# Designing a minibinder for deoxyribose-phosphate aldolase

The target is deoxyribose-phosphate aldolase from Silvanigrellales.

Target sequence: MDSTLLKQSSTDSQIIELCQEALQNSFRAVCVPPNYVGLAKKILQNSNVKICSVAAFPLGYCSLDTKIFEIENLIQNGADEIDFVQNVTLVKNSNFSELEKEYKTIVSVAKDKLIKVILETALLSDEEIYKCSFLAALSGVHVVKTSTGFSTRGASLNDIEVIKNALSKYQNETGYYVGIKASGGIRCYQDAVSFVQAGATRLGTSGGLAIINEKENLSSY

Starting binder: QNEVLTFVFYFDADELAKVIKEGFKYVRDVLKEENLKPKMVIMIFISKETGQEYVIELDMEKN

Predicted structure:
């Protein structure tokens, strides 16, 4: 039960409403822009609602030191969960030793906080998705997410299947589970069924009215 | 007015796909019959056997 507002144009009033609705309905979490974590904490501090925010969002190619500083700031301001965007340039240059360093350092800095990596699968080949997913699991990342919502497309069934294959290998070798979140890519309820059957446990989509009414959702996000 | 509506569904083993389909129909029928226009619908599917949750979040506002 996560309620999310990450629009660049977010306002104080919208964040307050989001948090109040989460409190009133006992949602599991809210996800807010980094600069709103403090406000969300103030509203939610006496509740069980978790606060999620994002780091290096949406482009992911800032320095590791910058990511560390942002993550530490989010935790200090009250974040319980952090979604960071990976540095896709490391992936495109096949620099997996530096990618591993990025993942492991972020997990270490986050200590007991839940860490999710956003791969941005729209930019990756199947081989790259597989390698990143397996390496993220090895490095202690708790959830692999497909998309920021700011790229050319959201999740595809193929993305989820490739991620699941990598995470199943990890689980078979270690016994540890890593979650999968799909963002976008849902046109109808059958797509939601397919994503869940492929291994996703959390789905988010725009255009829910069209989907509920069995009309084709033409949004790619 | 209801800004967010949450629906919880429980399912037996091997019934998740069926229950998701039935859940979408149920939500549609409820929104129509009660003339409800929420900003967000959250559907939570919980395995009776394992307690595993599957969450589908639908942004209902016009894109």
């Amino acid at each position: 039960m996560d309620s999310t507002l990450l629009k660049q144009s977010s306002t104080d009033s919208q964040i307050i409403e989001l948090c109040q609705e989460a409190l009133q309905n006992s949602f599991r979490a809210v996800c807010v822009p980094p600069n709103y974590v403090g406000l969300a904490k103030k509203i939610l501090q006496n509740s069980n609602v978790k606060i999620c925010s994002v780091a290096a969002f949406p482009l992911g190619y800032c320095s590791l030191d910058t990511k560390i500083f942002e993550i530490e700031n989010l935790i200090q301001n009250g974040a319980d969960e952090i979604d960071f965007v990976q540095n896709v340039t490391l992936v495109k240059n096949s620099n997996f030793s530096e990618l591993e360093k990025e993942y492991k350092t972020i997990v270490s800095v986050a200590k007991d906080k839940l860490i999710k990596v956003i791969l941005e699968t729209a930019l990756l080949s199947d081989e790259e998705i597989y390698k990143c997913s397996f390496l993220a699991a090895l490095s202690g990342v708790h959830v692999v997410k497909t998309s920021t919502g700011f790229s050319t497309r959201g999740a595809s069934l193929n993305d989820i299947e490739v991620i699941k294959n990598a995470l199943s290998k990890y689980q078979n070798e270690t016994g540890y589970y890593v979650g999968i979140k799909a963002s976008g890519g849902i046109r109808c309820y059958q797509d939601a069924v397919s994503f869940v059957q492929a291994g996703a446990t959390r789905l988010g989509t725009s255009g829910g009215l069209a989907i509920i009414n069995e009309k084709e959702n033409l949004s790619s996000y | 007015q209801n800004e967010v509506l949450t629906f919880v569904f429980y399912f037996d083993a091997d019934e998740l796909a069926k229950v998701i389909k039935e859940g979408f129909k149920y939500v549609r029928d409820v929104l129509k019959e009660e003339n409800l226009k929420p900003k967000m619908v959250i559907m939570i599917f919980i395995s009776k056997e394992t307690g595993q949750e599957y969450v589908i979040e639908l942004d209902m506002e016009k894109n």

None of these binders has been made or tested, so every structure and outcome here is computed rather than measured.

## 1. What does E3H/A17F/V55D do to the starting binder?

E3H/A17F/V55D brings a large predicted loss, with no reliable placement on the target. Originally, binder E3 lies near the like-charged target E17, and binder A17 grazes target V193 and Q197. Binder V55 pairs its backbone with target T201 and L203 and rests against R202. Aspartate suits a strand poorly and phenylalanine needs room, but no single substitution can be blamed.

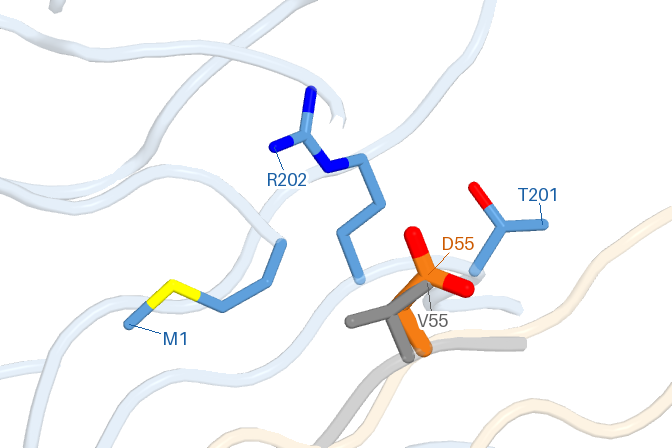
V55D beside target M1, T201 and R202, with the old side chain gray, the new one orange and target residues blue. Each close-up shows one of several predicted models, with close polar atoms joined by dashes; only those that persist from model to model count as bonds in the text.

## 2. Can isoleucine stand in for F24?

With F24I, predicted affinity is far lower and the binding mode becomes uncertain. From the binder's helix, F24 presses against target Y189, I211 and I212. Isoleucine is also hydrophobic, so the loss suggests that this patch needs the reach and flat face of the ring.

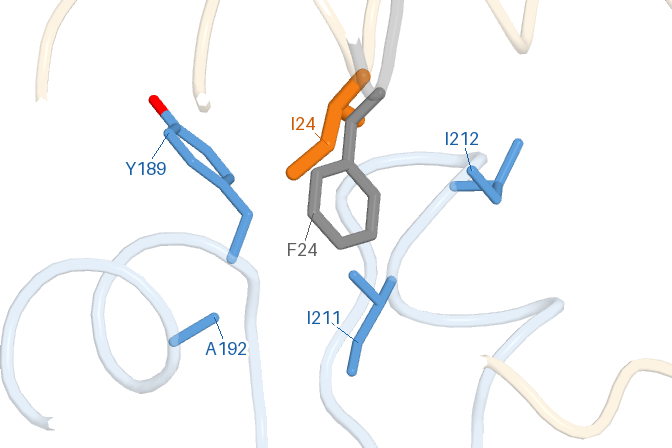
F24I with target Y189, A192, I211 and I212.

## 3. How does E3D/L16Y/D59W fare?

Computed binding goes down sharply with E3D/L16Y/D59W, and no convincing complex forms. E3D keeps the negative charge, while L16Y enlarges a side chain lying against target V196. Binder D59 makes backbone hydrogen bonds with target T205, G207 and G208 and touches S206. Tryptophan might crowd that stretch, though its effect is not isolated.

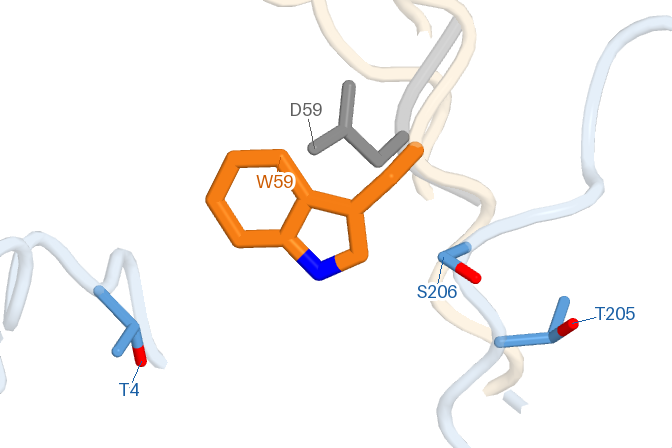
D59W near target T4, T205 and S206.

## 4. What happens with I42L/Y54Q/V55I/L58F?

I42L/Y54Q/V55I/L58F comes out far behind in the prediction, without a dependable pose. All are strand positions: binder I42 contacts target F27, Y54 covers V196 and T201, V55 meets R202, and L58 lies against G208 and I212. Losing the ring at 54 or adding one at 58 could each disturb the fit.

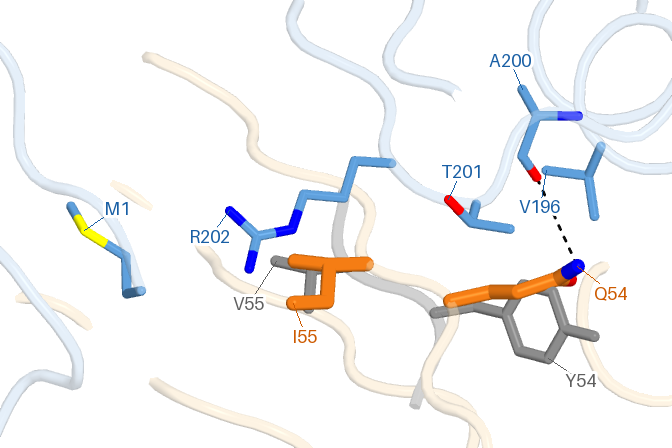
V55I and Y54Q with target M1, V196, A200, T201 and R202.

## 5. What about L16M/F24L/E53F?

L16M/F24L/E53F is predicted to bind much worse, and its position on the target is unresolved. In the starting design, binder L16 touches target V196 and binder E53 only brushes T201. Removing the F24 ring from the target's Y189 patch echoes trial 2, but the accompanying substitutions may contribute.

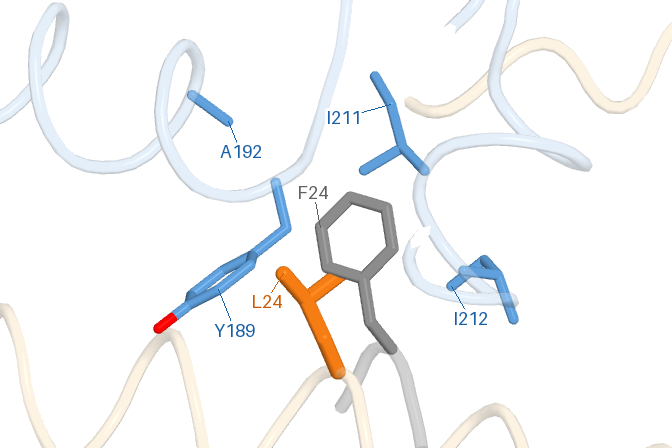
F24L among target Y189, A192, I211 and I212.

## 6. How does the binder respond to F24H/L31V/Y54R?

Predicted affinity is much lower for F24H/L31V/Y54R, which cannot be placed with confidence. Binder L31 has only a glancing contact with target I212, whereas F24 and Y54 cover largely hydrophobic surfaces. Polar histidine and charged arginine plausibly suit those surfaces less well.

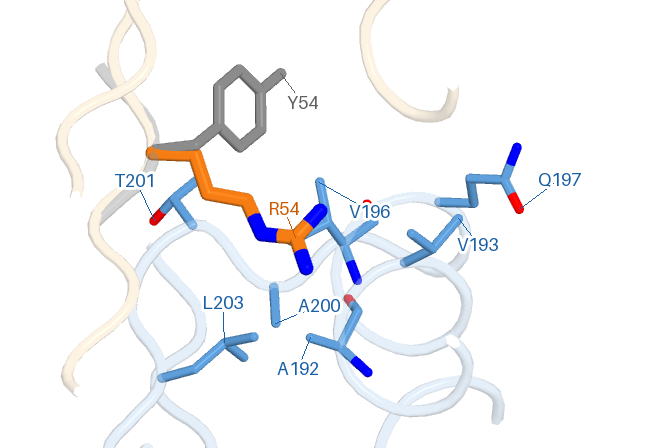
Y54R laid onto the earlier design's pose, with target A192, V193, V196, Q197, A200, T201 and L203.

## 7. What does leucine do at position 17?

A17L alone produces a large predicted loss and leaves the pose uncertain. The binder's helical A17 just reaches target V193 and Q197. A light contact need not mean spare room: the helix probably lies too close here for a bigger side chain.

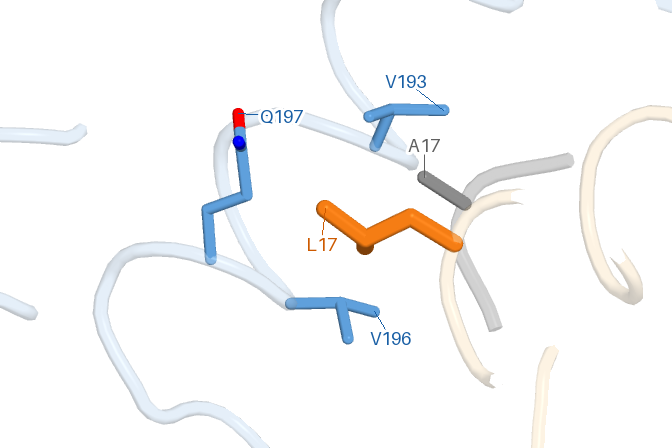
A17L facing target V193, V196 and Q197.

## 8. Does T6Q make a difference?

T6Q comes out ahead in the prediction and becomes the best design so far. On the binder's first strand, T6 grazes target F27, and the longer Q6 also brushes N25. Elsewhere, binder F24 gains contact with target A192, while binder V4, I42 and L58 lose packing against target E21, F27 and G208, respectively. The binder may settle differently, but these contacts do not clearly explain the gain.

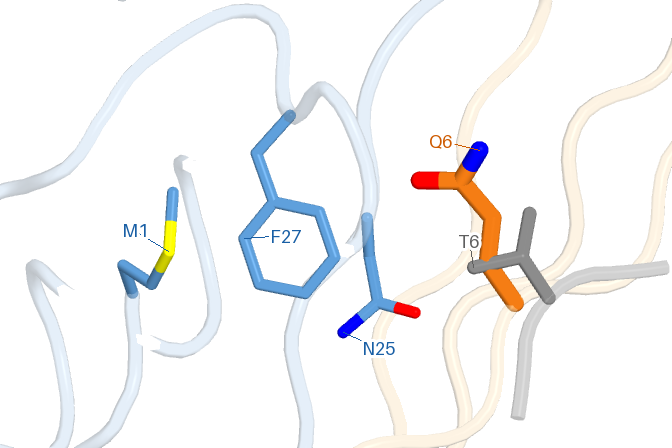
T6Q near target M1, N25 and F27.

## 9. What does V55I do by itself?

Added to the T6Q design, V55I leaves computed binding about level and is not kept. Like valine, isoleucine branches near the backbone and suits a strand. It preserves the pairing with target T201 and L203 and the contact with R202. A new hydrogen bond from the backbone of binder E3 to target E21 brings no clear benefit.

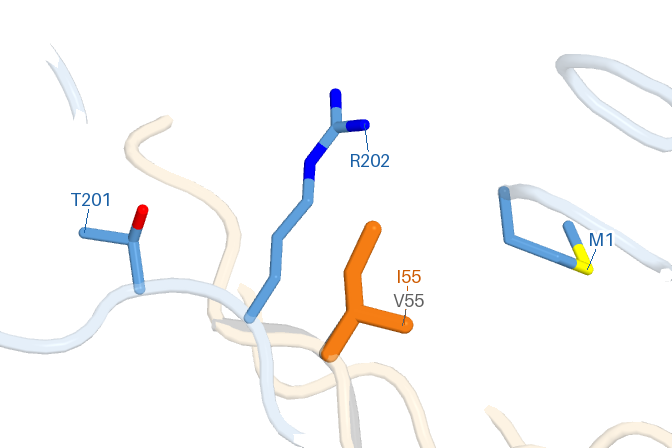
V55I alongside target M1, T201 and R202.

## 10. Where does N2P/E3L/V55I/K62E lead?

N2P/E3L/V55I/K62E gives a predicted gain, and all four substitutions carry forward with T6Q. Binder E3 only skimmed target E21, but L3 nestles against target E17 and L18. The backbones of binder L3 and V4 hydrogen-bond to target E21, which P2 now grazes.

Binder K62 touched target S206 and made a backbone bond with G207, while E62 rests on L209 instead. Binder I55 keeps valine's contacts. Replacing a charge with leucine near an acidic residue is a plausible source of the gain, though it is not tested alone.

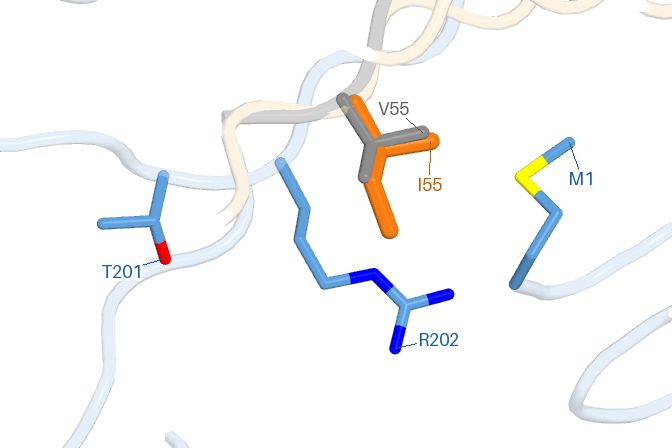
V55I next to target M1, T201 and R202.

## 11. What if the charge at position 57 is reversed?

E57R is predicted to bind worse than the best design so far. Binder E57 sits near the acidic target D2 but forms salt bridges with K181 and R202. Arginine keeps the backbone pairing with target L203 and T205 and touches G204, yet gives up those bridges and puts a positive charge beside K181. The bond from binder V4 to target E21 also disappears. The basic neighbors appear to matter more than D2.

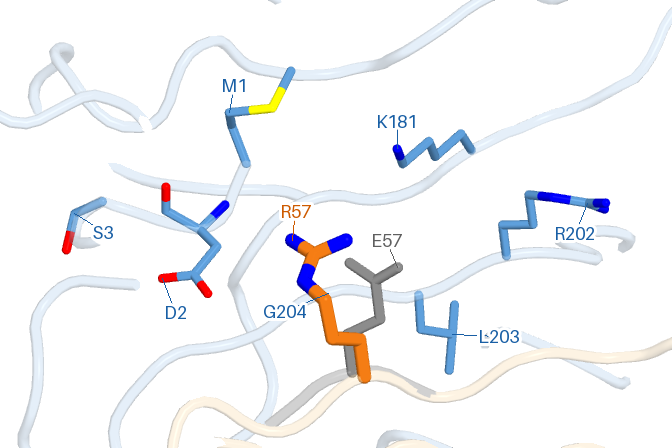
E57R with target M1, D2, S3, K181, R202, L203 and G204.

## 12. Does K37R matter?

Predicted affinity is essentially unchanged by K37R, so lysine stays. Neither side chain makes a lasting contact with the target from this binder loop, and the charge is the same.

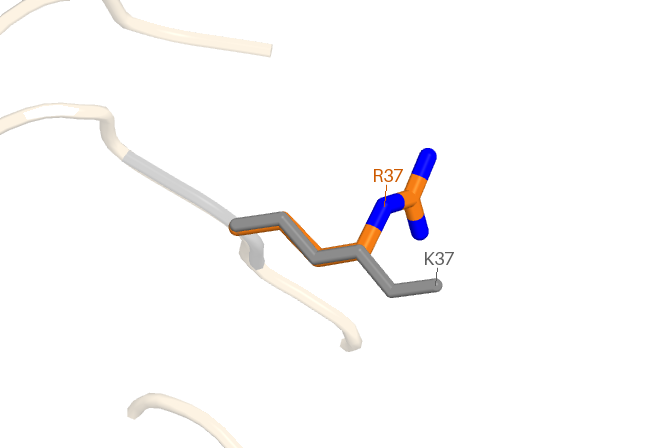
K37R, with no target residue close enough to be drawn.

## 13. How does arginine fare at position 17?

With A17R, computed binding goes down steeply. Where the binder's alanine lightly touched target V193 and Q197, arginine lies against V193. That added contact puts a long, charged side chain on a hydrophobic one. Since leucine also loses heavily here, size is the likelier common cause.

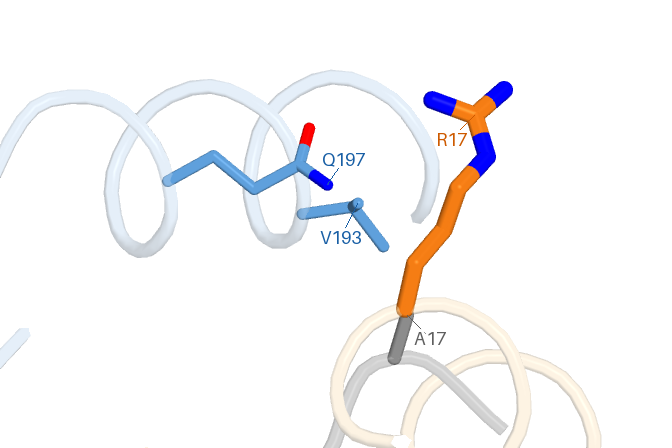
A17R beside target V193 and Q197.

## 14. What comes of F24H/I42S/E57Q/E61S?

F24H/I42S/E57Q/E61S falls far behind in the prediction and has no trustworthy pose. Binder F24 and I42, which contact the target's Y189 patch and M1, both turn polar. The other substitutions remove the charges that pair binder E57 with target K181 and R202, and binder E61 with target K7. Any of these could contribute.

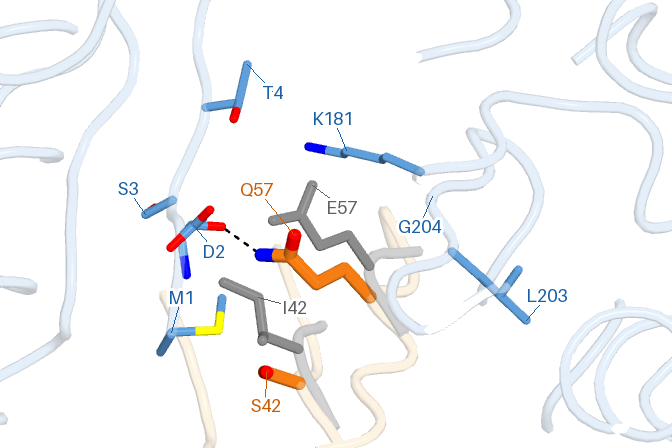
E57Q and I42S with target M1, D2, S3, T4, K181, L203 and G204.

## 15. What is the effect of Q6E/Y54D/I55T/D59E?

Q6E/Y54D/I55T/D59E causes a large predicted loss. Binder E6 loses glutamine's contact with target F27, and D54 only skims the V196 and T201 surface that tyrosine covered. Binder T55 retains the strand pairing.

Binder E59 gains hydrogen bonds to target S3, but approaches the like-charged D2 and loses the backbone bond with G207. Binder M40 now touches target D2, while E57 is no longer close to it. Lost packing and added negative charge may outweigh the new bonds.

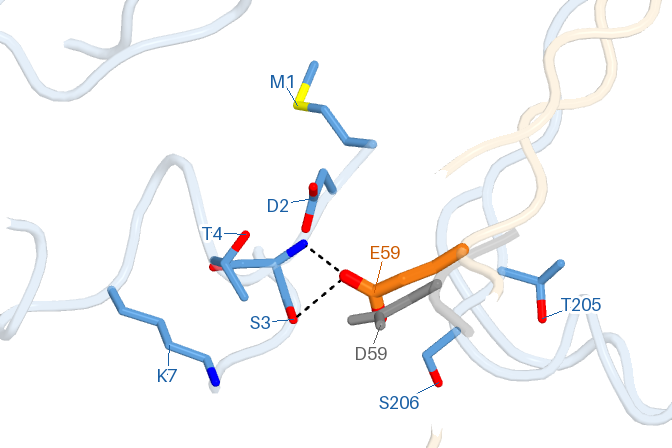
D59E with target M1, D2, S3, T4, K7, T205 and S206.

## 16. How does E15K/L16I/K25D compare?

Predicted affinity is higher with E15K/L16I/K25D, and these helix substitutions are kept. Binder position 15 has no stable target contact before or after, and I16 touches target V196 more lightly than leucine did. Binder D25 lies near the like-charged target E214, whereas lysine made no lasting contact. These contacts do not account for the gain.

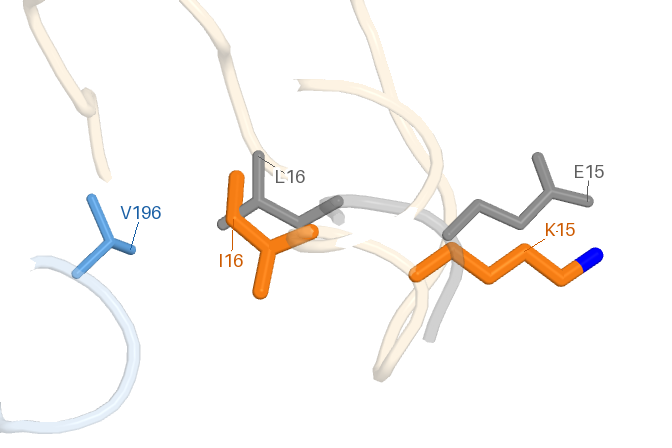
L16I and E15K with target V196.

## Which design is best overall, and what does this target want?

The best design combines N2P/E3L/T6Q/E15K/L16I/K25D/V55I/K62E. It is predicted to bind far better than the start, with a confidently modelled interface.

Final binder: QPLVLQFVFYFDADKIAKVIKEGFDYVRDVLKEENLKPKMVIMIFISKETGQEYIIELDMEEN

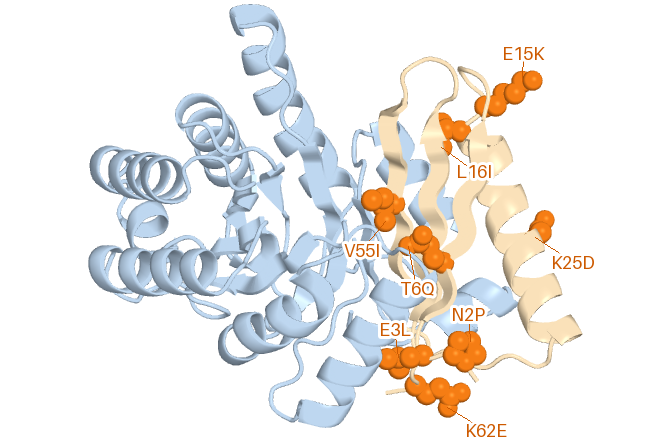
The final complex, with the target pale blue, the binder pale orange and side chains that differ from the start as orange spheres.

The predictions favor a binder strand whose positions 55, 57 and 59 pair through the backbone with the target between T201 and G208. Valine and isoleucine serve equally at 55. Glutamate is favored over arginine at 57, near target K181. Around this strand, binder Y54 covers target V196, I56 meets L203, and L58 and M60 lie against I212. Binder E61 forms a salt bridge with target K7.

On the binder's helix, the predictions favor phenylalanine at 24, against target Y189, A192, I211 and I212, and a small alanine at 17. Binder I20, V27 and R28 add packing, and R28 pairs with target E214, though none of these is varied. Near the binder's N-terminus, glutamine is favored at 6 beside target F27, and leucine at 3 is part of a favorable combination.

The predictions argue against bulk at 17, losing the ring at 24 and a positive charge at 57. Every variant that replaces Y54 also falls behind, although always alongside other substitutions.